# Side-chain replacements in a nanobody modelled against a thiol peroxidase

The starting design was a nanobody (VHH) of 121 residues, modelled against a thiol peroxidase from Gammaproteobacteria.

Target sequence: MAVFTFNGNQYNTNGELPAIGTQTPKFVLTHSDLSNARLSDYAGKKVILNIFHTLDIPLCPDFEQKFHKAFEYRKDAIVLVITNDLPFAHRHLCCADVCDHVITLSMMKNRKFARDYGVLIEDGPLKGLMARSIVVVDEVGKVIFKQQVPDIVREPDYAEVLDALKD

Starting design: QVQLQESGGGLVQPGGSLRLSCAASGRNFSNYLMSWFRQAPGKEREFVAVAGPRDGGTFYADSVQGRFTVSRDDAKNTVYLQMNSLKPEDTAVYYCAIIDPKYPGSRIDYWGQGTQVTVSA

Folding the sequences together gives this model.
């Protein structure tokens, strides 16, 4: 069980992010065309699981656009933006073209992902959403980086994420 | 030019059934999501059902699961909504929406004008 803050109060998740050095939990998430997506679809690349707690336009701030656009032409790494939203509602996640450079996935068909990754919020006004988190896995699905944002409305430390990709 | 024409709405008693249709013209939508939304008076528009292209399957809002069935006929460029066991809370304007499944910012969704469904004793 991990804690985060929202509006000055502490709330709980159902567990903790997968441990560094372990095989990340398997998942089945939903693409915007309703087809299934699995981590194995991205084998051979480092994968950034960028987990969002909200359905609003989270990729609109300049720092989000800069981070996600950095992967536009990379062949060695890919970003998966993961939300509770309907997969076709993801069209409103972004300003400009930033979402053209990342893959958006939804827990619409099942919520097992949030429980398995220890990010399911279990109390408070955000119960049922996901704690804002980033998990990076290597080319074979081993966890090489994890970050839960301690205040759910603050920026992630994307510099740390980029450092993890250099190795 | 793209046009969406909804039909099949009307007044029905609780427990009754209606079948909505939405015929699209102007381009082929076989690779698009075909969906239904609804808006009750004084409420925000809400998702009802969606049929994915090809083998993408179907998905329903919790409030209609088991009572409504979405289907599509790509040869007719048409999506259907079979509504069974209707309740007063299903009263709303029903909109069909044809949605590009590629992630957003690059396309405009297509929306129908809506068809009224009223469920009352």
């Amino acid at each position: 069980m991990a804690v985060f803050t929202f509006n000055g109060n502490q709330y709980n998740t159902n567990g903790e992010l997968p441990a560094i050095g372990t095989q990340t939990p398997k998942f089945v998430l939903t693409h915007s065309d309703l087809s299934n997506a699995r981590l194995s679809d991205y084998a051979g690349k480092k994968v950034i699981l960028n987990i969002f707690h909200t359905l609003d336009i989270p990729l609109c701030p300049d720092f989000e656009q800069k981070f996600h656009k950095a992967f536009e032409y990379r062949k060695d790494a890919i970003v998966l933006v993961i939300t509770n939203d309907l997969p076709f509602a993801h069209r409103h996640l972004c300003c400009a073209d930033v979402c053209d450079h990342v893959i958006t996935l939804s827990m619409m068909k099942n919520r097992k992902f949030a429980r398995d990754y220890g990010v399911l919020i279990e109390d408070g006004p955000l119960k049922g959403l996901m704690a804002r988190s980033i998990v990076v896995v290597d080319e074979v699905g081993k966890v090489i980086f994890k970050q839960q944002v301690p205040d759910i409305v603050r920026e992630p430390d994307y510099a740390e994420v980029l450092d993890a990709l250099k190795d | 030019q793209v046009q969406l024409q909804e039909s099949g709405g009307g007044l029905v008693q609780p427990g009754g059934s209606l079948r909505l249709s939405c015929a699209a013209s102007g381009r082929n939508f076989s690779n698009y999501l075909m969906s239904w939304f609804r808006q009750a008076p004084g409420k925000e528009r809400e998702f009802v059902a969606v049929a994915g292209p090809r083998d993408g399957g179907t998905f329903y809002a919790d409030s209609v699961q088991g009572r409504f069935t979405v289907s599509r006929d790509d040869a007719k460029n048409t999506v259907y909504l079979q509504m069974n066991s209707l309740k007063p809370e299903d009263t709303a304007v029903y909109y069909c929406a044809i949605i590009d499944p590629k992630y957003p910012g690059s396309r405009i969704d297509y929306w129908g004008q809506g068809t009224q469904v009223t469920v009352s004793a």

Residues are numbered sequentially along each chain, not by an antibody scheme. All structures and binding changes described here were predicted by computation, and none was observed experimentally.

The nanobody sat around the target's Phe88, enclosing it with Leu33 of CDR1, Val50 of CDR2, Ile99 of CDR3 and the framework residues Phe37 and Phe47. Leu33 and Val50 also met the target's Leu34, while Phe47 and Phe59 rested on its Leu86. At the edge of this nonpolar patch, the binder's Pro101 lay against the target's Ser32 and Asp33. Each step was compared with the baseline, the best design up to that point.

## Step 1. Position 102

The first replacement was lysine 102 to methionine, at a CDR3 site with no persistent target contact. The variant ranked worse than the starting design. It could not be placed reliably on the target, and since the lysine had no steady partner, the contacts offered no explanation.

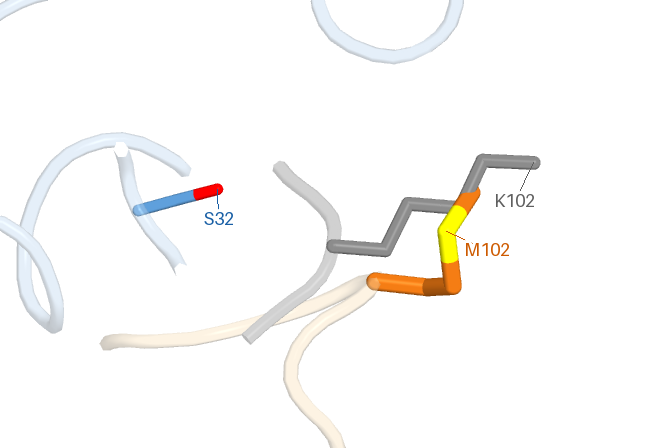
Lysine 102 to methionine near the target's Ser32, with the old side chain in gray, the new one in orange and target residues in blue. Only one of the repeated predictions is pictured each time, with dashes for its possible hydrogen bonds; the text follows the consensus of the predictions, so the two can differ.

## Step 2. Position 109

Aspartate 109 to tyrosine altered a CDR3 residue that grazed the target's Arg91. This was predicted to weaken binding, and the modelled complex became uncertain. A carboxylate near an arginine may have supplied an attraction that a neutral, bulky ring could not.

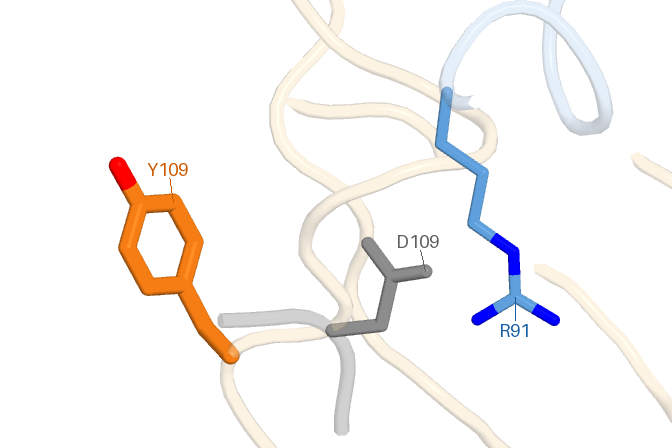
Aspartate 109 to tyrosine, with the target's Arg91.

## Step 3. Position 103

In CDR3, tyrosine 103 to isoleucine removed a ring that lay just within reach of the target's Asp100. The variant was inferior by the score and had no dependable placement. Possibly this site preferred a side chain able to form hydrogen bonds.

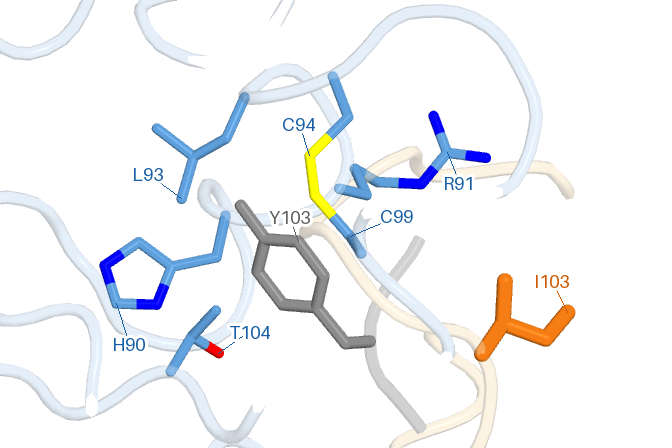
Tyrosine 103 to isoleucine, laid onto the earlier design's pose, with target residues including Arg91, Cys99 and Thr104.

## Step 4. Position 52

Glycine 52 to valine added a side chain where CDR2 brushed the target's Asp33 and Leu34. The design was predicted to bind more weakly, with its orientation unresolved. A branched residue may have crowded the loop or restricted a backbone conformation open to glycine.

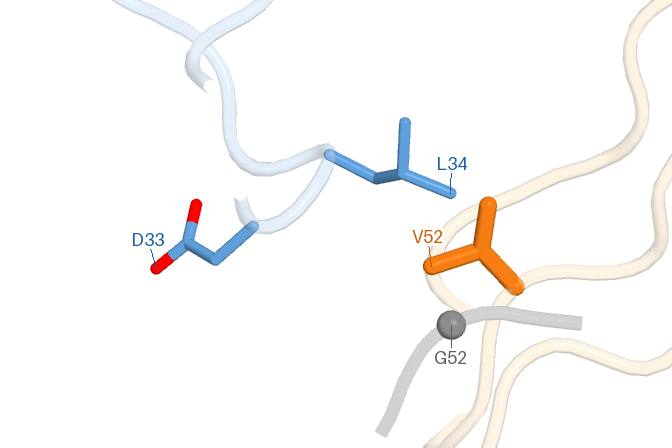
Glycine 52 to valine beside the target's Asp33 and Leu34.

## Step 5. Position 56

Further along CDR2, glycine 56 to methionine changed a residue in marginal contact with the target's Asp33, Leu34 and Lys109. The replacement was computed to be unfavorable, and no convincing complex emerged. A long nonpolar chain was perhaps a poor match for these partly charged surroundings.

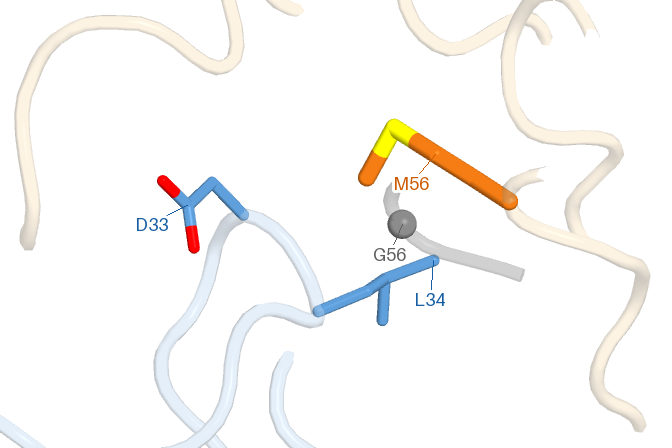
Glycine 56 to methionine, with the target's Asp33 and Leu34.

## Step 6. Position 59

Phenylalanine 59 to glycine removed the CDR2 ring that rested on the target's Leu86 and Met108. This design ranked worse, and its position on the target was doubtful. The likely cost was the loss of nonpolar cover over these hydrophobic residues.

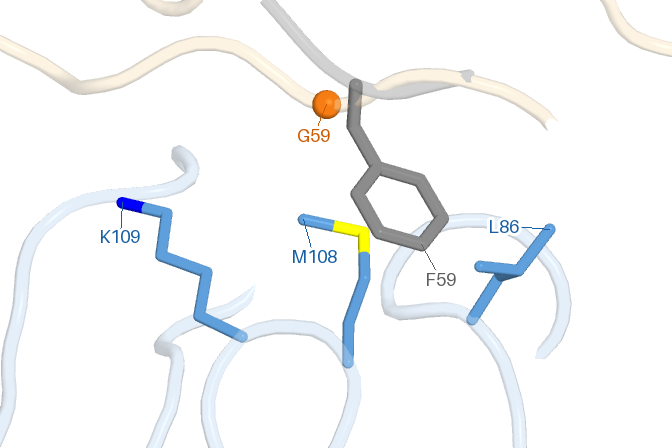
Phenylalanine 59 to glycine, facing the target's Leu86, Met108 and Lys109.

## Step 7. Positions 101 and 103

Proline 101 to serine and tyrosine 103 to leucine were made together in CDR3. The proline had lain against the target's Asp33 and hydrogen-bonded through its backbone to Ser32, while the tyrosine had only skimmed the target's Asp100.

The pair was predicted to weaken binding and gave no trustworthy arrangement. A looser loop or the loss of a polar group could have been responsible, but the effects could not be separated.

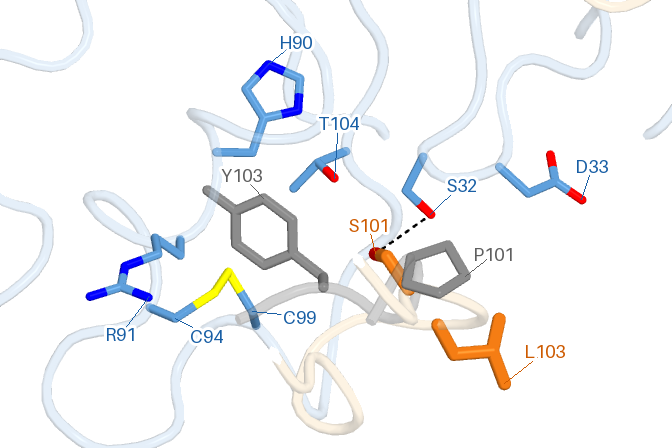
Proline 101 to serine and tyrosine 103 to leucine, with target residues including Ser32, Asp33, Arg91 and Thr104.

## Step 8. Position 108

Isoleucine 108 to glutamate introduced a charge at a CDR3 site that lightly touched the target's Arg91. The variant was superior by the score and became the baseline.

The glutamate made no lasting target contact, but the binder's Pro53 now leaned on the target's Asp33, and Pro101 on its Ser32. The benefit was probably indirect, arising from a resettling of the loops or from longer-range attraction to Arg91.

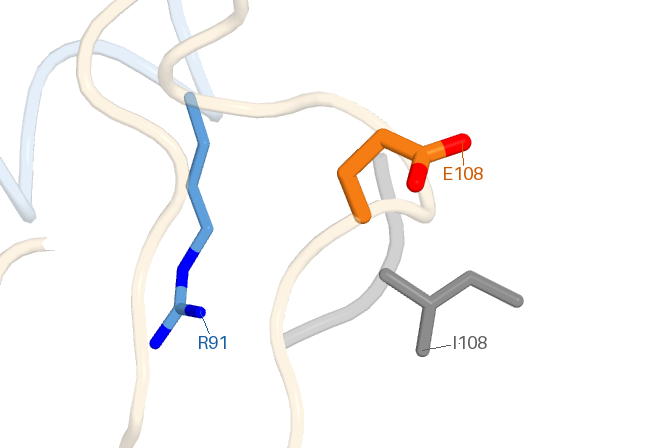
Isoleucine 108 to glutamate, with the target's Arg91.

## Step 9. Position 56

With Glu108 in place, glycine 56 to alanine added a methyl group at the fringe of the target's Asp33, Leu34 and Lys109. It was predicted to bind more weakly than the baseline and could not be positioned with confidence. Since alanine is small, bulk alone seemed an unlikely cause. Like methionine, it gave up glycine's flexibility without offering a polar group in return.

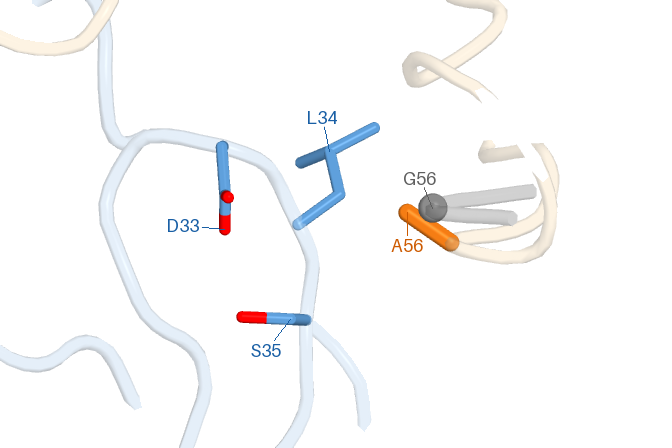
Glycine 56 to alanine beside the target's Asp33, Leu34 and Ser35.

## Step 10. Position 56

Glycine 56 to asparagine placed an amide at the same site, again loosely bordering the target's Asp33, Leu34 and Lys109. This replacement was predicted to strengthen binding and was carried forward.

Asn56 hydrogen-bonded to the backbone of the target's Asp33 and lay against Leu34 and Ser35, while its own backbone bonded to the target's Lys109. A short polar side chain apparently suited the exposed backbone here, turning a glancing approach into a defined attachment.

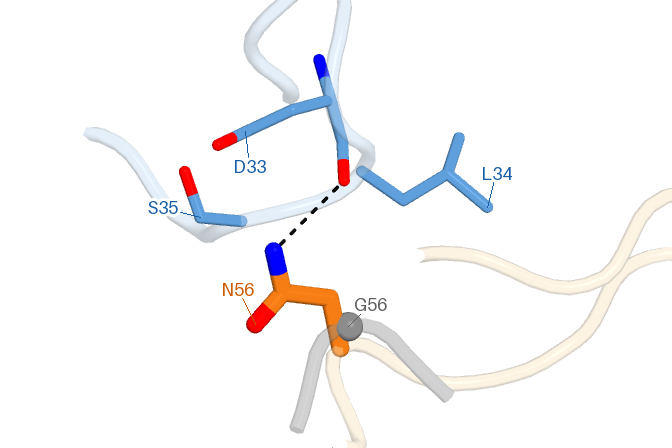
Glycine 56 to asparagine beside the target's Asp33, Leu34 and Ser35.

## Step 11. Position 100

Aspartate 100 to isoleucine changed a CDR3 residue whose backbone hydrogen-bonded to the target's Arg91. The variant ranked far worse, and the model found no credible way to seat it. Isoleucine has the same backbone groups, so the aspartate side chain may have mattered by shaping the loop or complementing the arginine's charge.

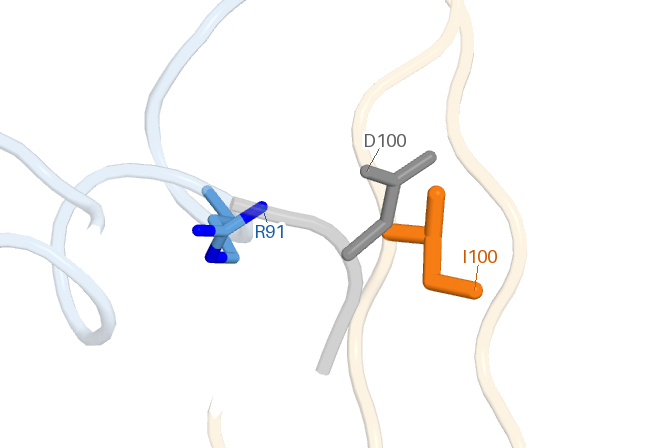
The binder's aspartate 100 to isoleucine, laid onto the earlier design's pose, with the target's Arg91.

## Step 12. Position 59

Phenylalanine 59 to leucine put a smaller hydrophobic group in place of the ring covering the target's Leu86 and Met108. The design was predicted to bind more tightly and became the new baseline.

The nanobody shifted, so that Leu59 met the target's Pro87, Met108 and Lys109, and the binder's Pro104 reached Phe88. Taken with the glycine variant, this suggested that the site needed nonpolar bulk, and that leucine allowed a better fit than the flat ring.

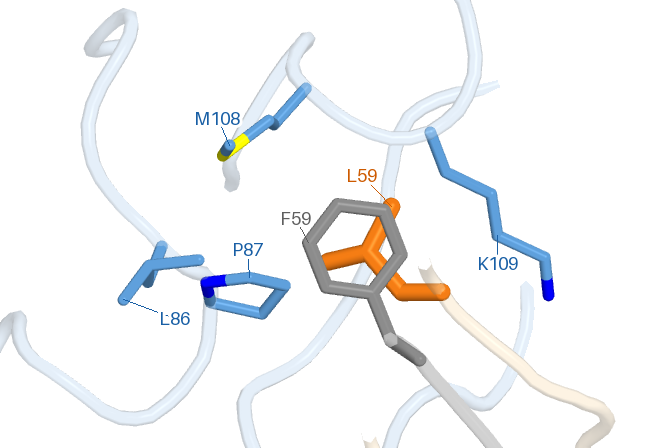
Phenylalanine 59 to leucine, with the target's Leu86, Pro87, Met108 and Lys109.

## Step 13. Position 101

Proline 101 to glutamate altered the CDR3 residue that sat against the target's Asp33 and bonded through its backbone to Ser32. It was computed to be strongly unfavorable, leaving the binding geometry uncertain. As with serine earlier, the loop lost proline's rigidity, and the added negative charge may also have been repelled by Asp33.

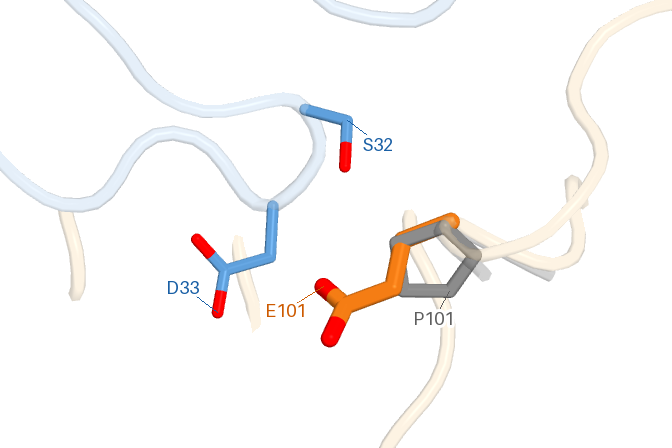
Proline 101 to glutamate, laid onto the earlier design's pose, with the target's Ser32 and Asp33.

## Step 14. Position 54

Arginine 54 to lysine kept the positive charge of a CDR2 residue that formed a salt bridge with the target's Asp33. The variant was inferior by the score. The nanobody adopted a different pose, in which Lys54 had no stable partner on the target. Arginine's longer reach and broad guanidinium group probably mattered in addition to its charge.

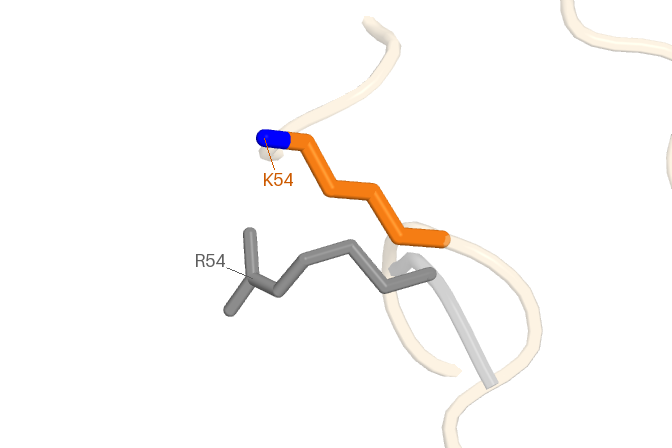
Arginine 54 to lysine, with the old binder laid onto the new pose and no target residue near enough to be drawn.

## Step 15. Positions 56 and 99

This step combined asparagine 56 to isoleucine in CDR2 with isoleucine 99 to proline in CDR3. In the baseline, Asn56 hydrogen-bonded to both the backbone and side chain of the target's Asp33 and touched Leu34 and Ser35. Ile99 pressed against the target's Phe88.

The variant was predicted to bind much more weakly, and no reliable complex was obtained. Removing the amide and constraining the backbone beside Phe88 were both plausible causes, and neither was tested alone.

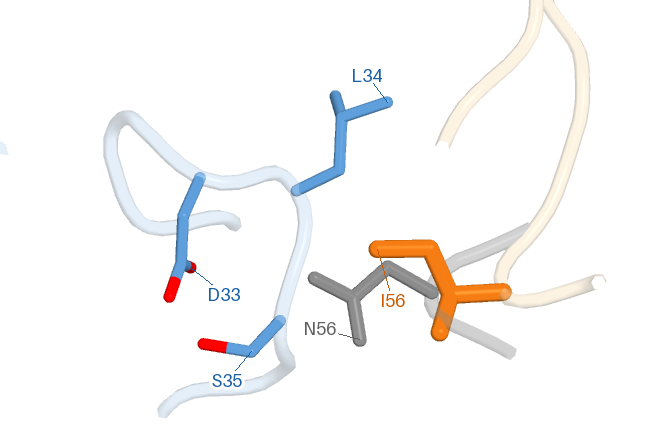
Asparagine 56 to isoleucine, with the target's Asp33, Leu34 and Ser35.

## Step 16. Position 33

Leucine 33 to isoleucine moved the branch point of a CDR1 side chain nestled against the target's Asp33, Leu34 and Phe88. The design ranked far worse. Ile33 kept Asp33 and Phe88 but no longer reached Leu34. Because the two isomers are similarly hydrophobic, shape was the likely explanation, with leucine better able to span the target's Leu34 and Phe88.

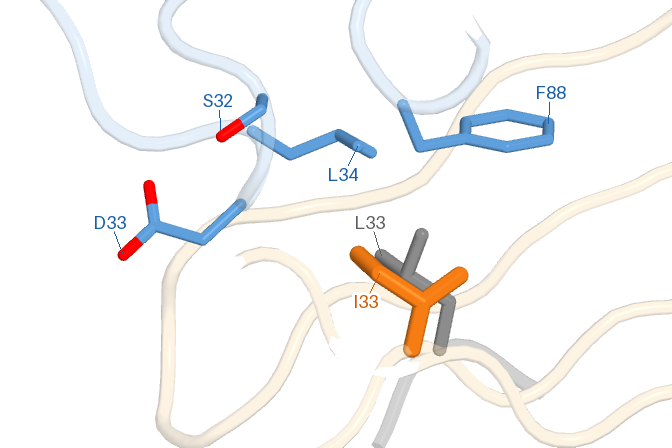
The binder's leucine 33 to isoleucine, with the target's Ser32, Asp33, Leu34 and Phe88.

## Step 17. Position 56

Asparagine 56 to threonine substituted a hydroxyl for the amide that bonded to the target's Asp33 and lay along Leu34 and Ser35. This was predicted to weaken binding.

Thr56 retained the packing and the bond to the Asp33 backbone, and its own backbone bonded to the target's Lys109. However, the bond to the Asp33 side chain disappeared, as did the salt bridge from the binder's Arg54. A polar group seemed sufficient to hold the site, but asparagine may have better supported the network around Asp33.

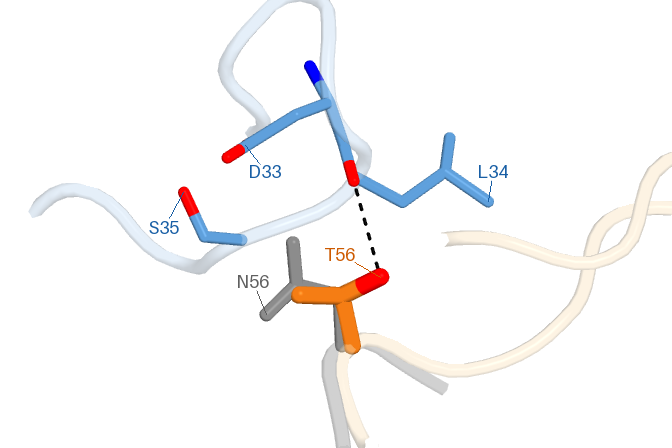
Asparagine 56 to threonine beside the target's Asp33, Leu34 and Ser35.

## Step 18. Positions 103 and 104

Tyrosine 103 to glutamine was paired with proline 104 to serine in CDR3. In this baseline the tyrosine had no consistent target contact, and the proline rested on the target's Phe88. Together the replacements were computed to be favorable, and both were kept.

Gln103 lay against the target's Thr104 and hydrogen-bonded to it, while Ser104 touched the target's Cys99 and bonded to its Asp100. The binder's Phe37 regained contact with Phe88, and its Arg107 came against the target's Arg91 despite their like charges. The loop appeared to have found polar partners, although neither replacement could be credited separately.

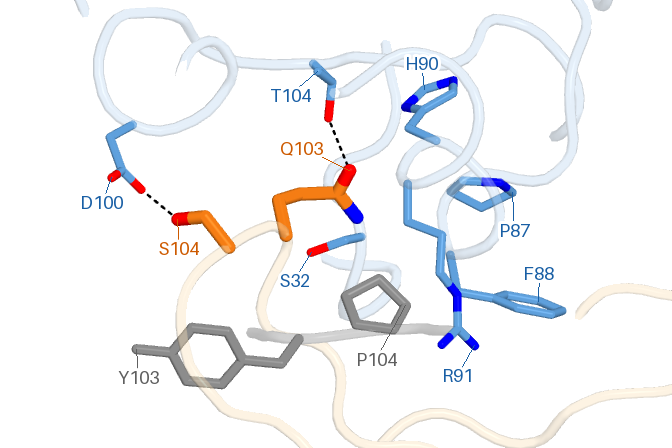
Tyrosine 103 to glutamine and proline 104 to serine, with the old binder laid onto the new pose and target residues including Phe88, Arg91, Asp100 and Thr104.

## The resulting design

The best design carried Asn56, Leu59, Gln103, Ser104 and Glu108. It ranked far better than the starting design, and its interface was predicted with confidence.

Final sequence: QVQLQESGGGLVQPGGSLRLSCAASGRNFSNYLMSWFRQAPGKEREFVAVAGPRDNGTLYADSVQGRFTVSRDDAKNTVYLQMNSLKPEDTAVYYCAIIDPKQSGSREDYWGQGTQVTVSA

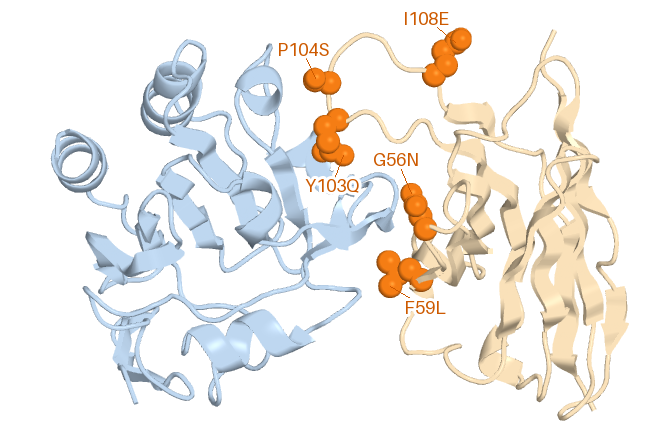
The whole final complex, with the target in pale blue, the binder in pale orange and the side chains that differ from the start as orange spheres.

## What the target wanted from a binder

The predictions favored a closely fitted hydrophobic enclosure for the target's Phe88, built from the binder's Leu33, Phe37, Phe47, Val50 and Ile99. Leucine at position 33 also reached the target's Leu34, and leucine at 59 covered its Pro87 and Met108.

Around this core, they favored specific polar partners. The target's Asp33 was best served by the binder's Arg54 and Asn56, with Pro101 alongside at Ser32. The target's Arg91 suited nearby acidic residues at binder positions 100, 108 and 109, of which Asp109 formed a salt bridge in the final complex. Gln103 and Ser104, favored as a pair, engaged the target's Thr104 and Asp100.

The predictions argued against nonpolar side chains at binder positions 56 and 103, valine at 52, methionine at 102, and the loss of Leu59's kind of nonpolar bulk. They also disfavored giving up Pro101 or the aspartates at 100 and 109. Even conservative exchanges, isoleucine for Leu33 and lysine for Arg54, were best avoided, as shape and reach appeared to count alongside chemical class.